# Nanobody mutations against a DUF4440 domain-containing protein

The target is a DUF4440 domain-containing protein from Asteroidea.

Target sequence: MSELRQAIDKQNAEFEKHFAANDMEALKKLYTDDCRLMPHGKDTQIGSQSIPEIFGEVIKAGGTSLSLVADEVGPLGPVGTGDMVFERGHYKFSKPDGSAFAVGKHVVIWKKTSEGYKLYIDIFNDN

Starting nanobody, numbered sequentially: EVQLVESGGGVVQPGGSLRLSCVASRISIRDAYMAWYRQTPGNQRDWLATILTVDRIYYADSVKGRFTVSRDNAKNTVYLQMNSLRPEDTALYYCRDLKRDYWGQGTLVTVSS

Backbone model:
């Protein structure tokens, strides 16, 4: 497993943890302030202010836990800088009883910051 | 890879109590979504309760108020405390890792006089 893959897997695990906690402010902090969120069924949201509403609504609707799987991770831009990283992956939101709430796929562009990798562009849609 | 082992089942009188244990290996339950189910012969497994990574807990209506889920991260164990047991609680009880979809072998609870 590459160092980039390990770094992204770690951030996805933090995402899962904060979502399970319904800690929407902690989720928001995983995104850059100027992020682009492109959720299923909505126009692009500019900035991280929409994160609590988008993911909070999933929990309210019954999707109370999340599994994130990175399928492919690699660098963008100049070799060796690591400033930008792409991730292609898939997700499952689940109900409390373990059944599926929503299953889909995503592409994320991660930006390296002084606090580590944060989500910059996040597009996802249900299958 | 993940192994879940339930224990604590047995025979108990109506109105009695039992505590079931689910010991996990090869994962830390601190980072797992854990759930309890039960099954009677000829029927599908019924969901009972789920405990998420931050002790956010959900119960099925049929057991709410009588059953309590908890965990001990140091022992890598999830518990199901069952109180006010009824004959209809007789079943094979399973724990499950929801994220990885692993099941234990089950432990039998019989509620009868």
């Amino acid at each position: 497993m590459s160092e980039l893959r390990q770094a992204i897997d770690k951030q996805n695990a933090e995402f899962e943890k904060h979502f399970a906690a319904n800690d929407m402010e902690a989720l928001k902090k995983l995104y850059t302030d100027d992020c682009r969120l492109m959720p299923h069924g909505k126009d692009t949201q500019i900035g991280s202010q929409s994160i609590p509403e988008i993911f909070g609504e999933v929990i309210k609707a019954g999707g109370t836990s999340l599994s994130l799987v990175a399928d492919e991770v690699g660098p963008l831009g100049p070799v060796g800088t690591g400033d930008m990283v792409f991730e292609r992956g898939h997700y499952k939101f689940s109900k409390p009883d373990g059944s599926a709430f929503a299953v889909g796929k995503h592409v994320v562009i991660w930006k390296k910051t002084s606090e580590g990798y944060k989500l910059y562009i996040d597009i996802f849609n249900d299958n | 890879e993940v192994q879940l082992v339930e224990s604590g089942g047995g025979v108990v009188q109506p109105g009695g109590s039992l505590r079931l244990s689910c010991v996990a290996s090869r994962i830390s339950i601190r980072d797992a979504y854990m759930a309890w189910y039960r099954q009677t012969p000829g029927n599908q497994r019924d969901w009972l309760a789920t405990i998420l990574t931050v002790d956010r807990i959900y119960y099925a209506d049929s057991v709410k108020g009588r059953f309590t889920v908890s965990r001990d991260n140091a022992k890598n164990t999830v518990y199901l405390q069952m109180n006010s047991l009824r004959p209809e609680d007789t079943a094979l009880y399973y724990c499950r890792d929801l994220k990885r979809d692993y099941w234990g072998q089950g432990t039998l609870v019989t509620v009868s006089s």

All structures and binding effects here are computed predictions, untested by experiment.

## Thr50Ile, Leu52Val, Thr53Ser and Tyr58Arg

How do these CDR2 mutations affect the starting nanobody?

Prediction: Affinity decreases sharply, and no reliable complex emerges. Isoleucine lacks the hydroxyl with which Thr50 can hydrogen-bond to the backbone of target Pro96, and arginine removes a ring lying against target Thr64 and Pro96. Either loss could matter.

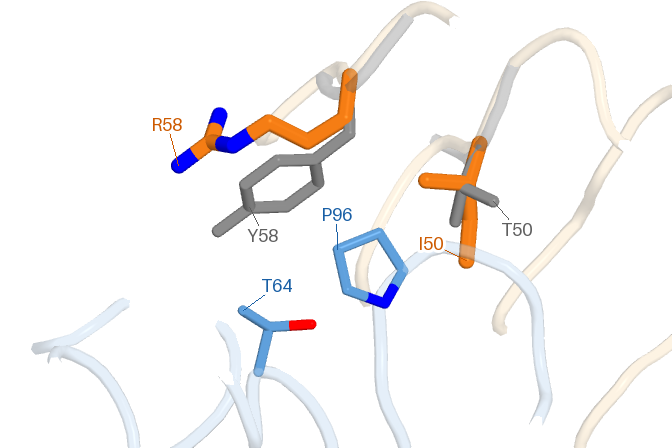
Tyr58Arg and Thr50Ile are overlaid on the earlier pose near target Thr64 and Pro96, with old side chains gray, new ones orange and target residues blue. Each close-up shows one of several predicted models, with close polar atoms joined by dashes; the discussion ignores those that don't recur across predictions.

## Tyr33Lys and Leu52Asp

What happens with charges at these CDR1 and CDR2 positions?

Prediction: Affinity falls steeply, with no dependable pose. Both original residues rest against target Ala20 and Ser65, and Tyr33 hydrogen-bonds to the backbone of target Leu66. Burying these particular charges may be costly.

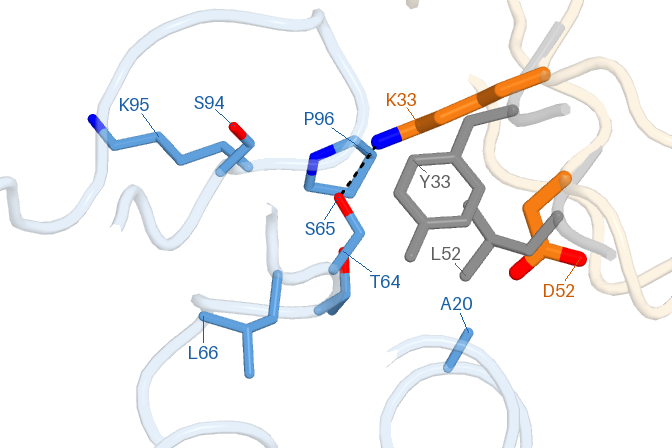
Tyr33Lys and Leu52Asp are shown near target Ala20, Ser65 and Leu66.

## Thr53Leu and Val54Thr

Does exchanging polar and nonpolar character in CDR2 matter?

Prediction: There is a large decrease in affinity, and placement becomes uncertain. Threonine puts a hydroxyl where Val54 meets the methyl group of target Ala21, while leucine may crowd the same helix.

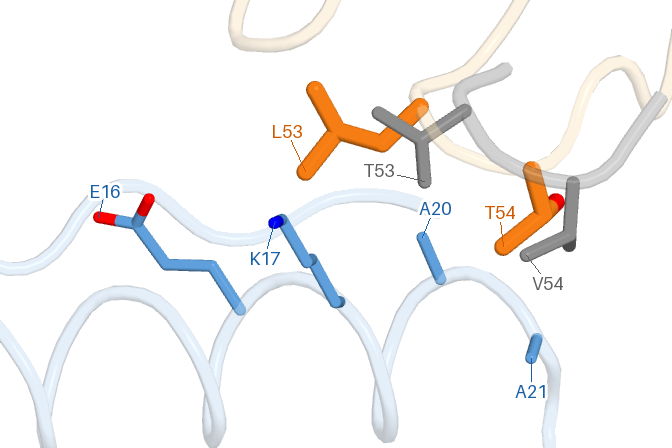
Val54Thr and Thr53Leu appear beside target Lys17, Ala20 and Ala21.

## Ile29Leu, Tyr33Glu, Thr53Ser and Tyr58Trp

How does this combination across CDR1 and CDR2 fare?

Prediction: Affinity increases, and this variant becomes the current lead. Glu33 gives up tyrosine's contacts but hydrogen-bonds to target Ser65, while Trp58 offers a broader ring to target Thr64 and Pro96. Ser53 grazes the helix, and position 29 still makes no lasting contact. In CDR3, Lys99 gains a hydrogen bond to the backbone of target Leu66, and Leu98 loosens from target Gly98. No single mutation can take the credit.

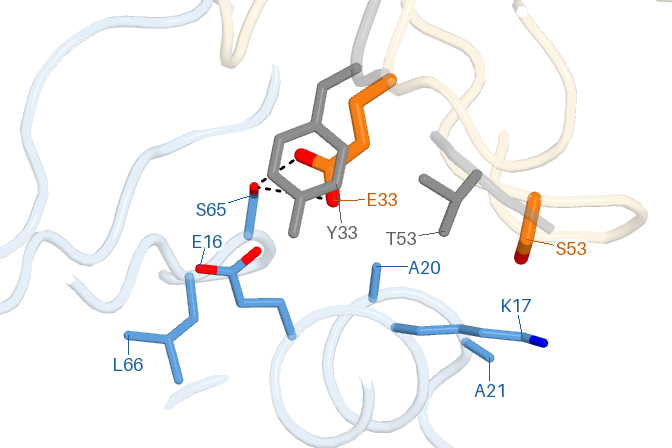
Tyr33Glu and Thr53Ser are shown with target Ala20, Ala21 and Ser65.

## Asp31Thr

What follows from neutralizing this CDR1 residue?

Prediction: Affinity decreases. Asp31 forms a salt bridge with target Lys17, whereas threonine makes no lasting contact. The lost charge pairing probably outweighs a new contact between the nanobody's Val54 and target Ala20.

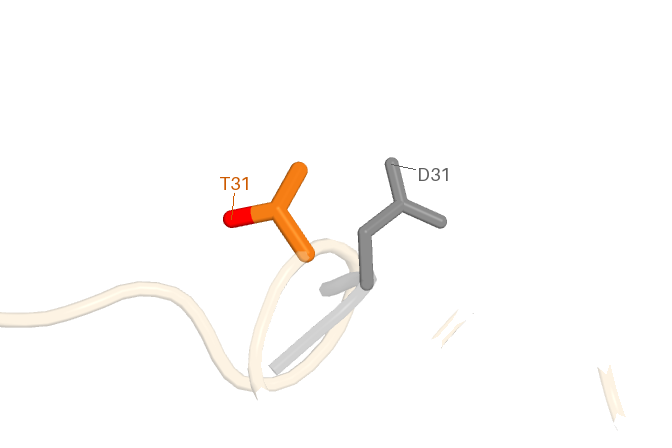
Asp31Thr is shown with the old binder overlaid on the new pose and no target residue close enough to draw.

## Glu33Thr, Arg56Asn, Trp58His and Lys99Tyr

What is the effect of mutating all three CDRs together?

Prediction: A steep drop in affinity leaves no trustworthy complex. Tyrosine cannot reproduce Lys99's salt bridge with target Glu16, threonine may fall short of target Ser65, and histidine offers target Pro96 less surface. Their separate costs are unknown.

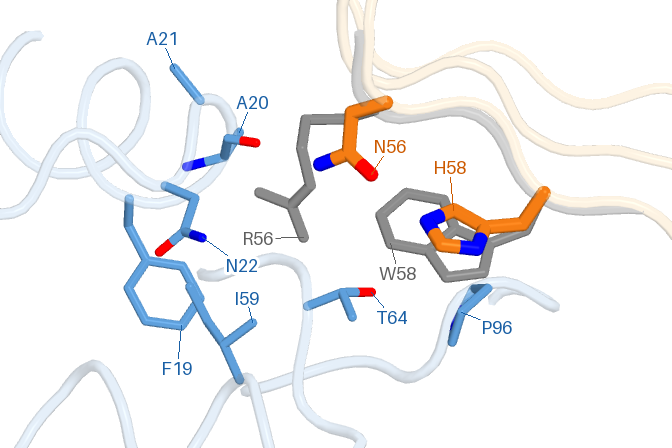
Arg56Asn and Trp58His are overlaid on the earlier pose near target Ala20, Thr64 and Pro96.

## Ser53Ile and Arg56Phe

How do hydrophobic residues fare here in CDR2?

Prediction: Affinity decreases greatly, with no credible pose. Arg56 hydrogen-bonds to the backbone of target Ala20 and lies against target Ala21 and Asn22. A rigid ring there, or isoleucine replacing the small Ser53, may fit poorly beside the helix.

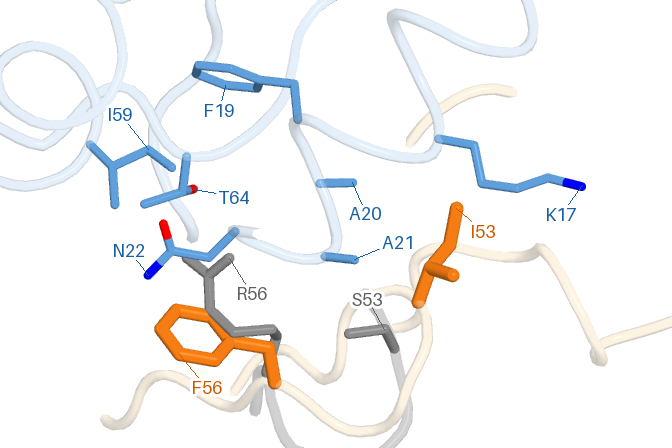
Arg56Phe and Ser53Ile appear near target Ala20, Ala21 and Asn22.

## Arg30Lys and Arg56Ala

What does replacing these arginines do?

Prediction: Affinity increases, making this the current lead. CDR1 position 30 has no lasting target contact either way, and Ala56 only brushes target Ala20, giving up arginine's hydrogen bond and packing. The contacts do not explain the gain, though immobilizing a long, charged side chain may cost more than it returns.

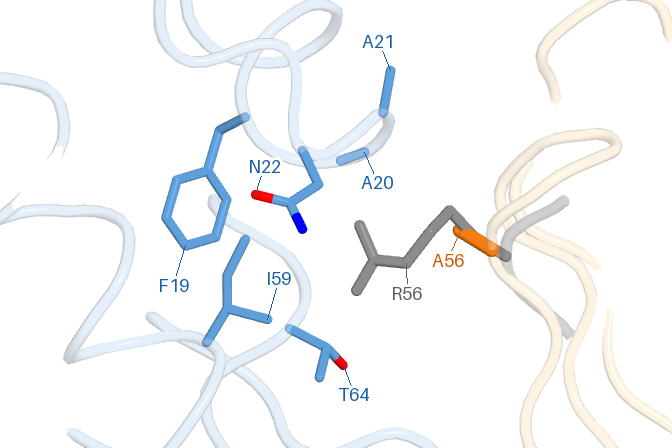
Arg56Ala is shown beside target Ala20, Ala21 and Asn22.

## Thr50Phe and Leu98Tyr

What happens with aromatic rings facing the target's Pro96 loop?

Prediction: Affinity drops sharply, and the pose is unresolved. Phenylalanine cannot keep Thr50's hydrogen bond to the backbone of target Pro96. Tyrosine adds bulk where Leu98 only skims the loop, so crowding may contribute.

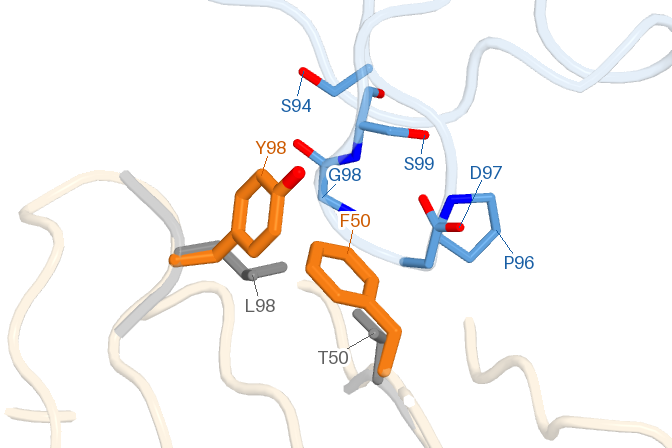
Leu98Tyr and Thr50Phe are overlaid on the earlier pose near target Pro96, Asp97 and Gly98.

## Ala56Lys and Leu98Met

How do these flexible side chains compare with the current lead's?

Prediction: Affinity decreases substantially. Lys56 hydrogen-bonds to the backbone of target Ala21, and Val54 gains contact with that alanine, but Leu52 loses target Thr64. Met98 remains peripheral. As with arginine, a long cation at position 56 may not repay its cost.

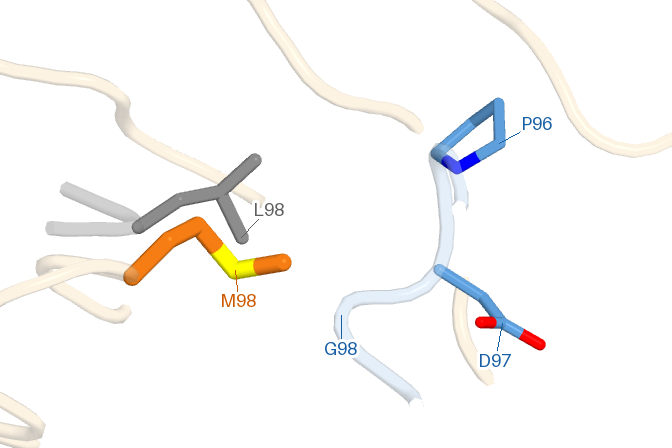
Leu98Met appears beside target Pro96, Asp97 and Gly98.

## Ser53Gly

What does removing this CDR2 side chain do?

Prediction: Affinity falls markedly, with no reliable placement. Ser53 merely grazes target Ala21, so lost contact explains little. Glycine's flexibility may unsettle the loop.

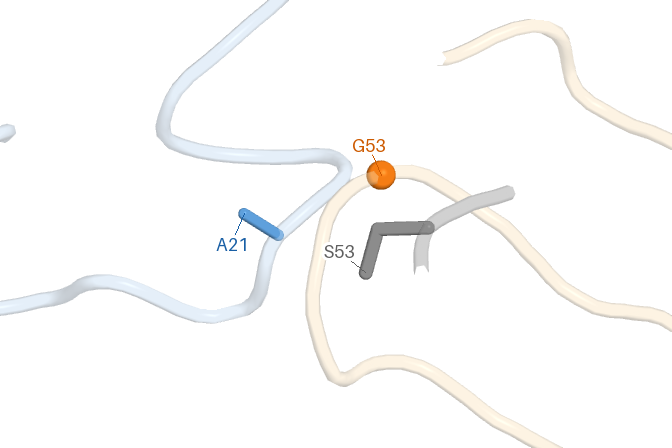
Ser53Gly is shown near target Ala21.

## Glu33Ser

How does a shorter polar residue fare here in CDR1?

Prediction: The decrease in affinity is large, and no convincing complex forms. Glu33 hydrogen-bonds to target Ser65, and serine probably lacks the reach to replace it.

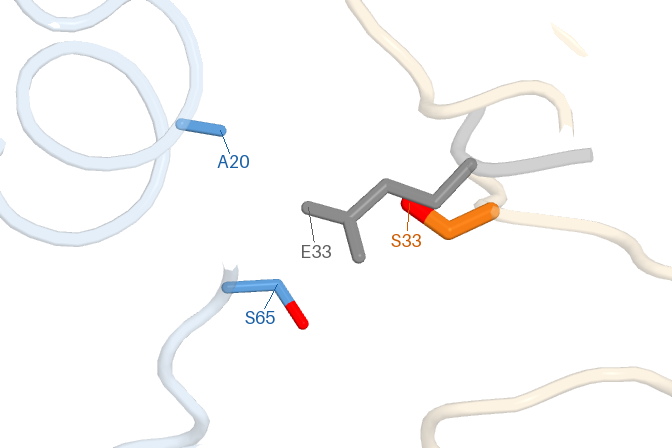
Glu33Ser is shown with target Ala20 and Ser65.

## Asp31Thr, Trp58Tyr, Arg96Tyr and Leu98Ile

What do these mutations do together?

Prediction: Affinity decreases greatly. Tyr58 retains tryptophan's partners, and Ile98 settles against target Gly98, but positions 31 and 96 lose light contacts with target Lys17 and Asp97, respectively. Framework Trp47 loses its hydrogen bond to the backbone of target Pro96, and Leu52 leaves target Thr64. These losses may outweigh Val54's added helix contacts.

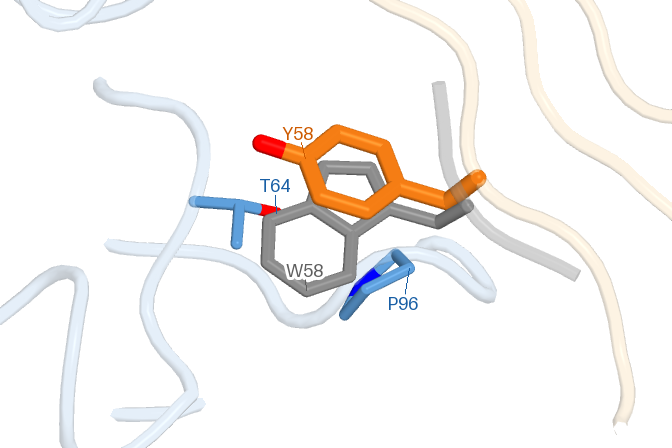
Trp58Tyr appears against target Thr64 and Pro96.

## Leu52Asn

What happens when an amide replaces this CDR2 leucine?

Prediction: Affinity increases greatly, and the variant becomes the current lead. Leucine rests against target Ala20 and Thr64; asparagine instead hydrogen-bonds to the backbone of that alanine, while Val54 gains contact with target Ala21. The similarly sized amide probably satisfies a backbone carbonyl, which leucine, valine and charged aspartate side chains cannot do.

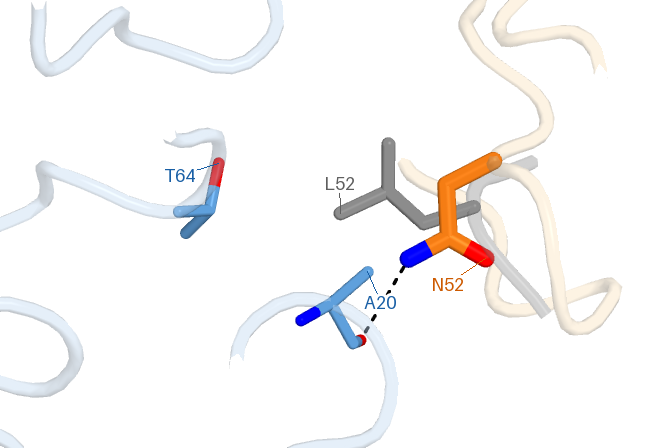
Leu52Asn is shown near target Ala20 and Thr64.

## Thr50Asn, Val54Ile, Trp58Arg and Arg96Leu

How does the current lead respond to these CDR2 and CDR3 mutations?

Prediction: Affinity declines steeply, without a dependable pose. Arginine again removes the ring over target Thr64 and Pro96, and asparagine may miss Thr50's hydrogen-bond geometry. The added bulk at 54 and lost charge at 96 could also contribute.

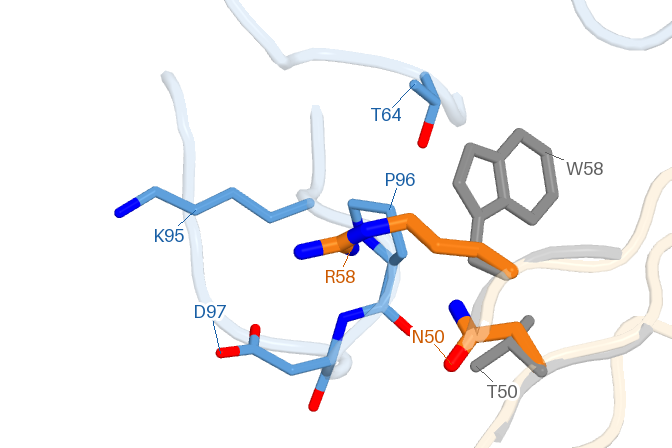
Trp58Arg and Thr50Asn are overlaid on the earlier pose near target Thr64, Pro96 and Asp97.

## Glu33Asp, Asn52Leu, Ser53Thr and Trp58Tyr

What follows from shortening residue 33 and restoring these original CDR2 residues?

Prediction: Affinity decreases. Asp33 only brushes target Ser65, and Leu52 rests against that serine instead of bonding to target Ala20. Thr53 loses serine's light contact, while Tyr58 keeps tryptophan's partners. The lost hydrogen bonds are plausible causes.

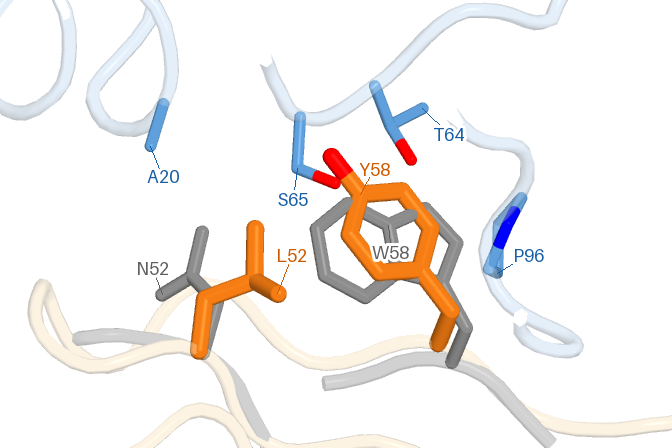
Trp58Tyr and Asn52Leu appear with target Ala20, Thr64, Ser65 and Pro96.

## What this target wants

The best design carries Ile29Leu, Arg30Lys, Tyr33Glu, Leu52Asn, Thr53Ser, Arg56Ala and Tyr58Trp. Its modeled interface is confident, and its predicted affinity is far above the start's.

Final sequence: EVQLVESGGGVVQPGGSLRLSCVASRISLKDAEMAWYRQTPGNQRDWLATINSVDAIWYADSVKGRFTVSRDNAKNTVYLQMNSLRPEDTALYYCRDLKRDYWGQGTLVTVSS

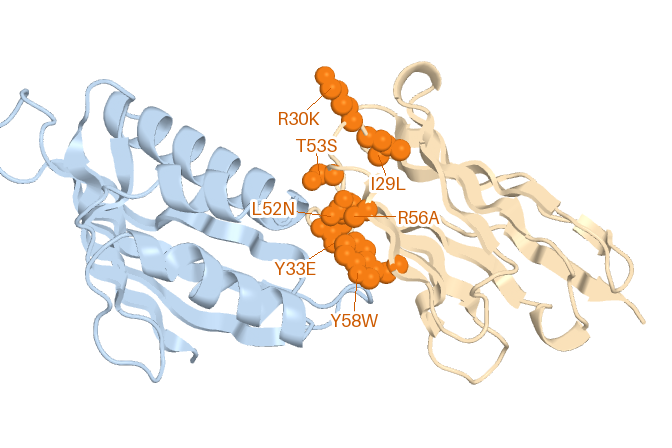
The final complex shows the target in pale blue, the nanobody in pale orange and mutated side chains as orange spheres.

Along the target's helix, the predictions favor an amide at nanobody position 52 for the Ala20 backbone, a compact hydrophobe at 54 for Ala21, and lysine at 99 for Glu16 and the nearby Leu66 backbone. At the target's strand, they favor glutamate at 33 reaching Ser65 and a broad ring at 58 covering Thr64 and Pro96. The nanobody's Tyr37, Trp47 and Thr50 hydrogen-bond to the backbone of the target's Pro96–Asp97 loop, although the first two are never mutated.

The predictions also favor keeping Asp31, Ser53 and a small residue at 56. Single mutations argue against threonine at 31, serine at 33 and glycine at 53. Combined mutations argue less directly against replacing Thr50, losing the ring at 58, or adding bulk at 53 and 56.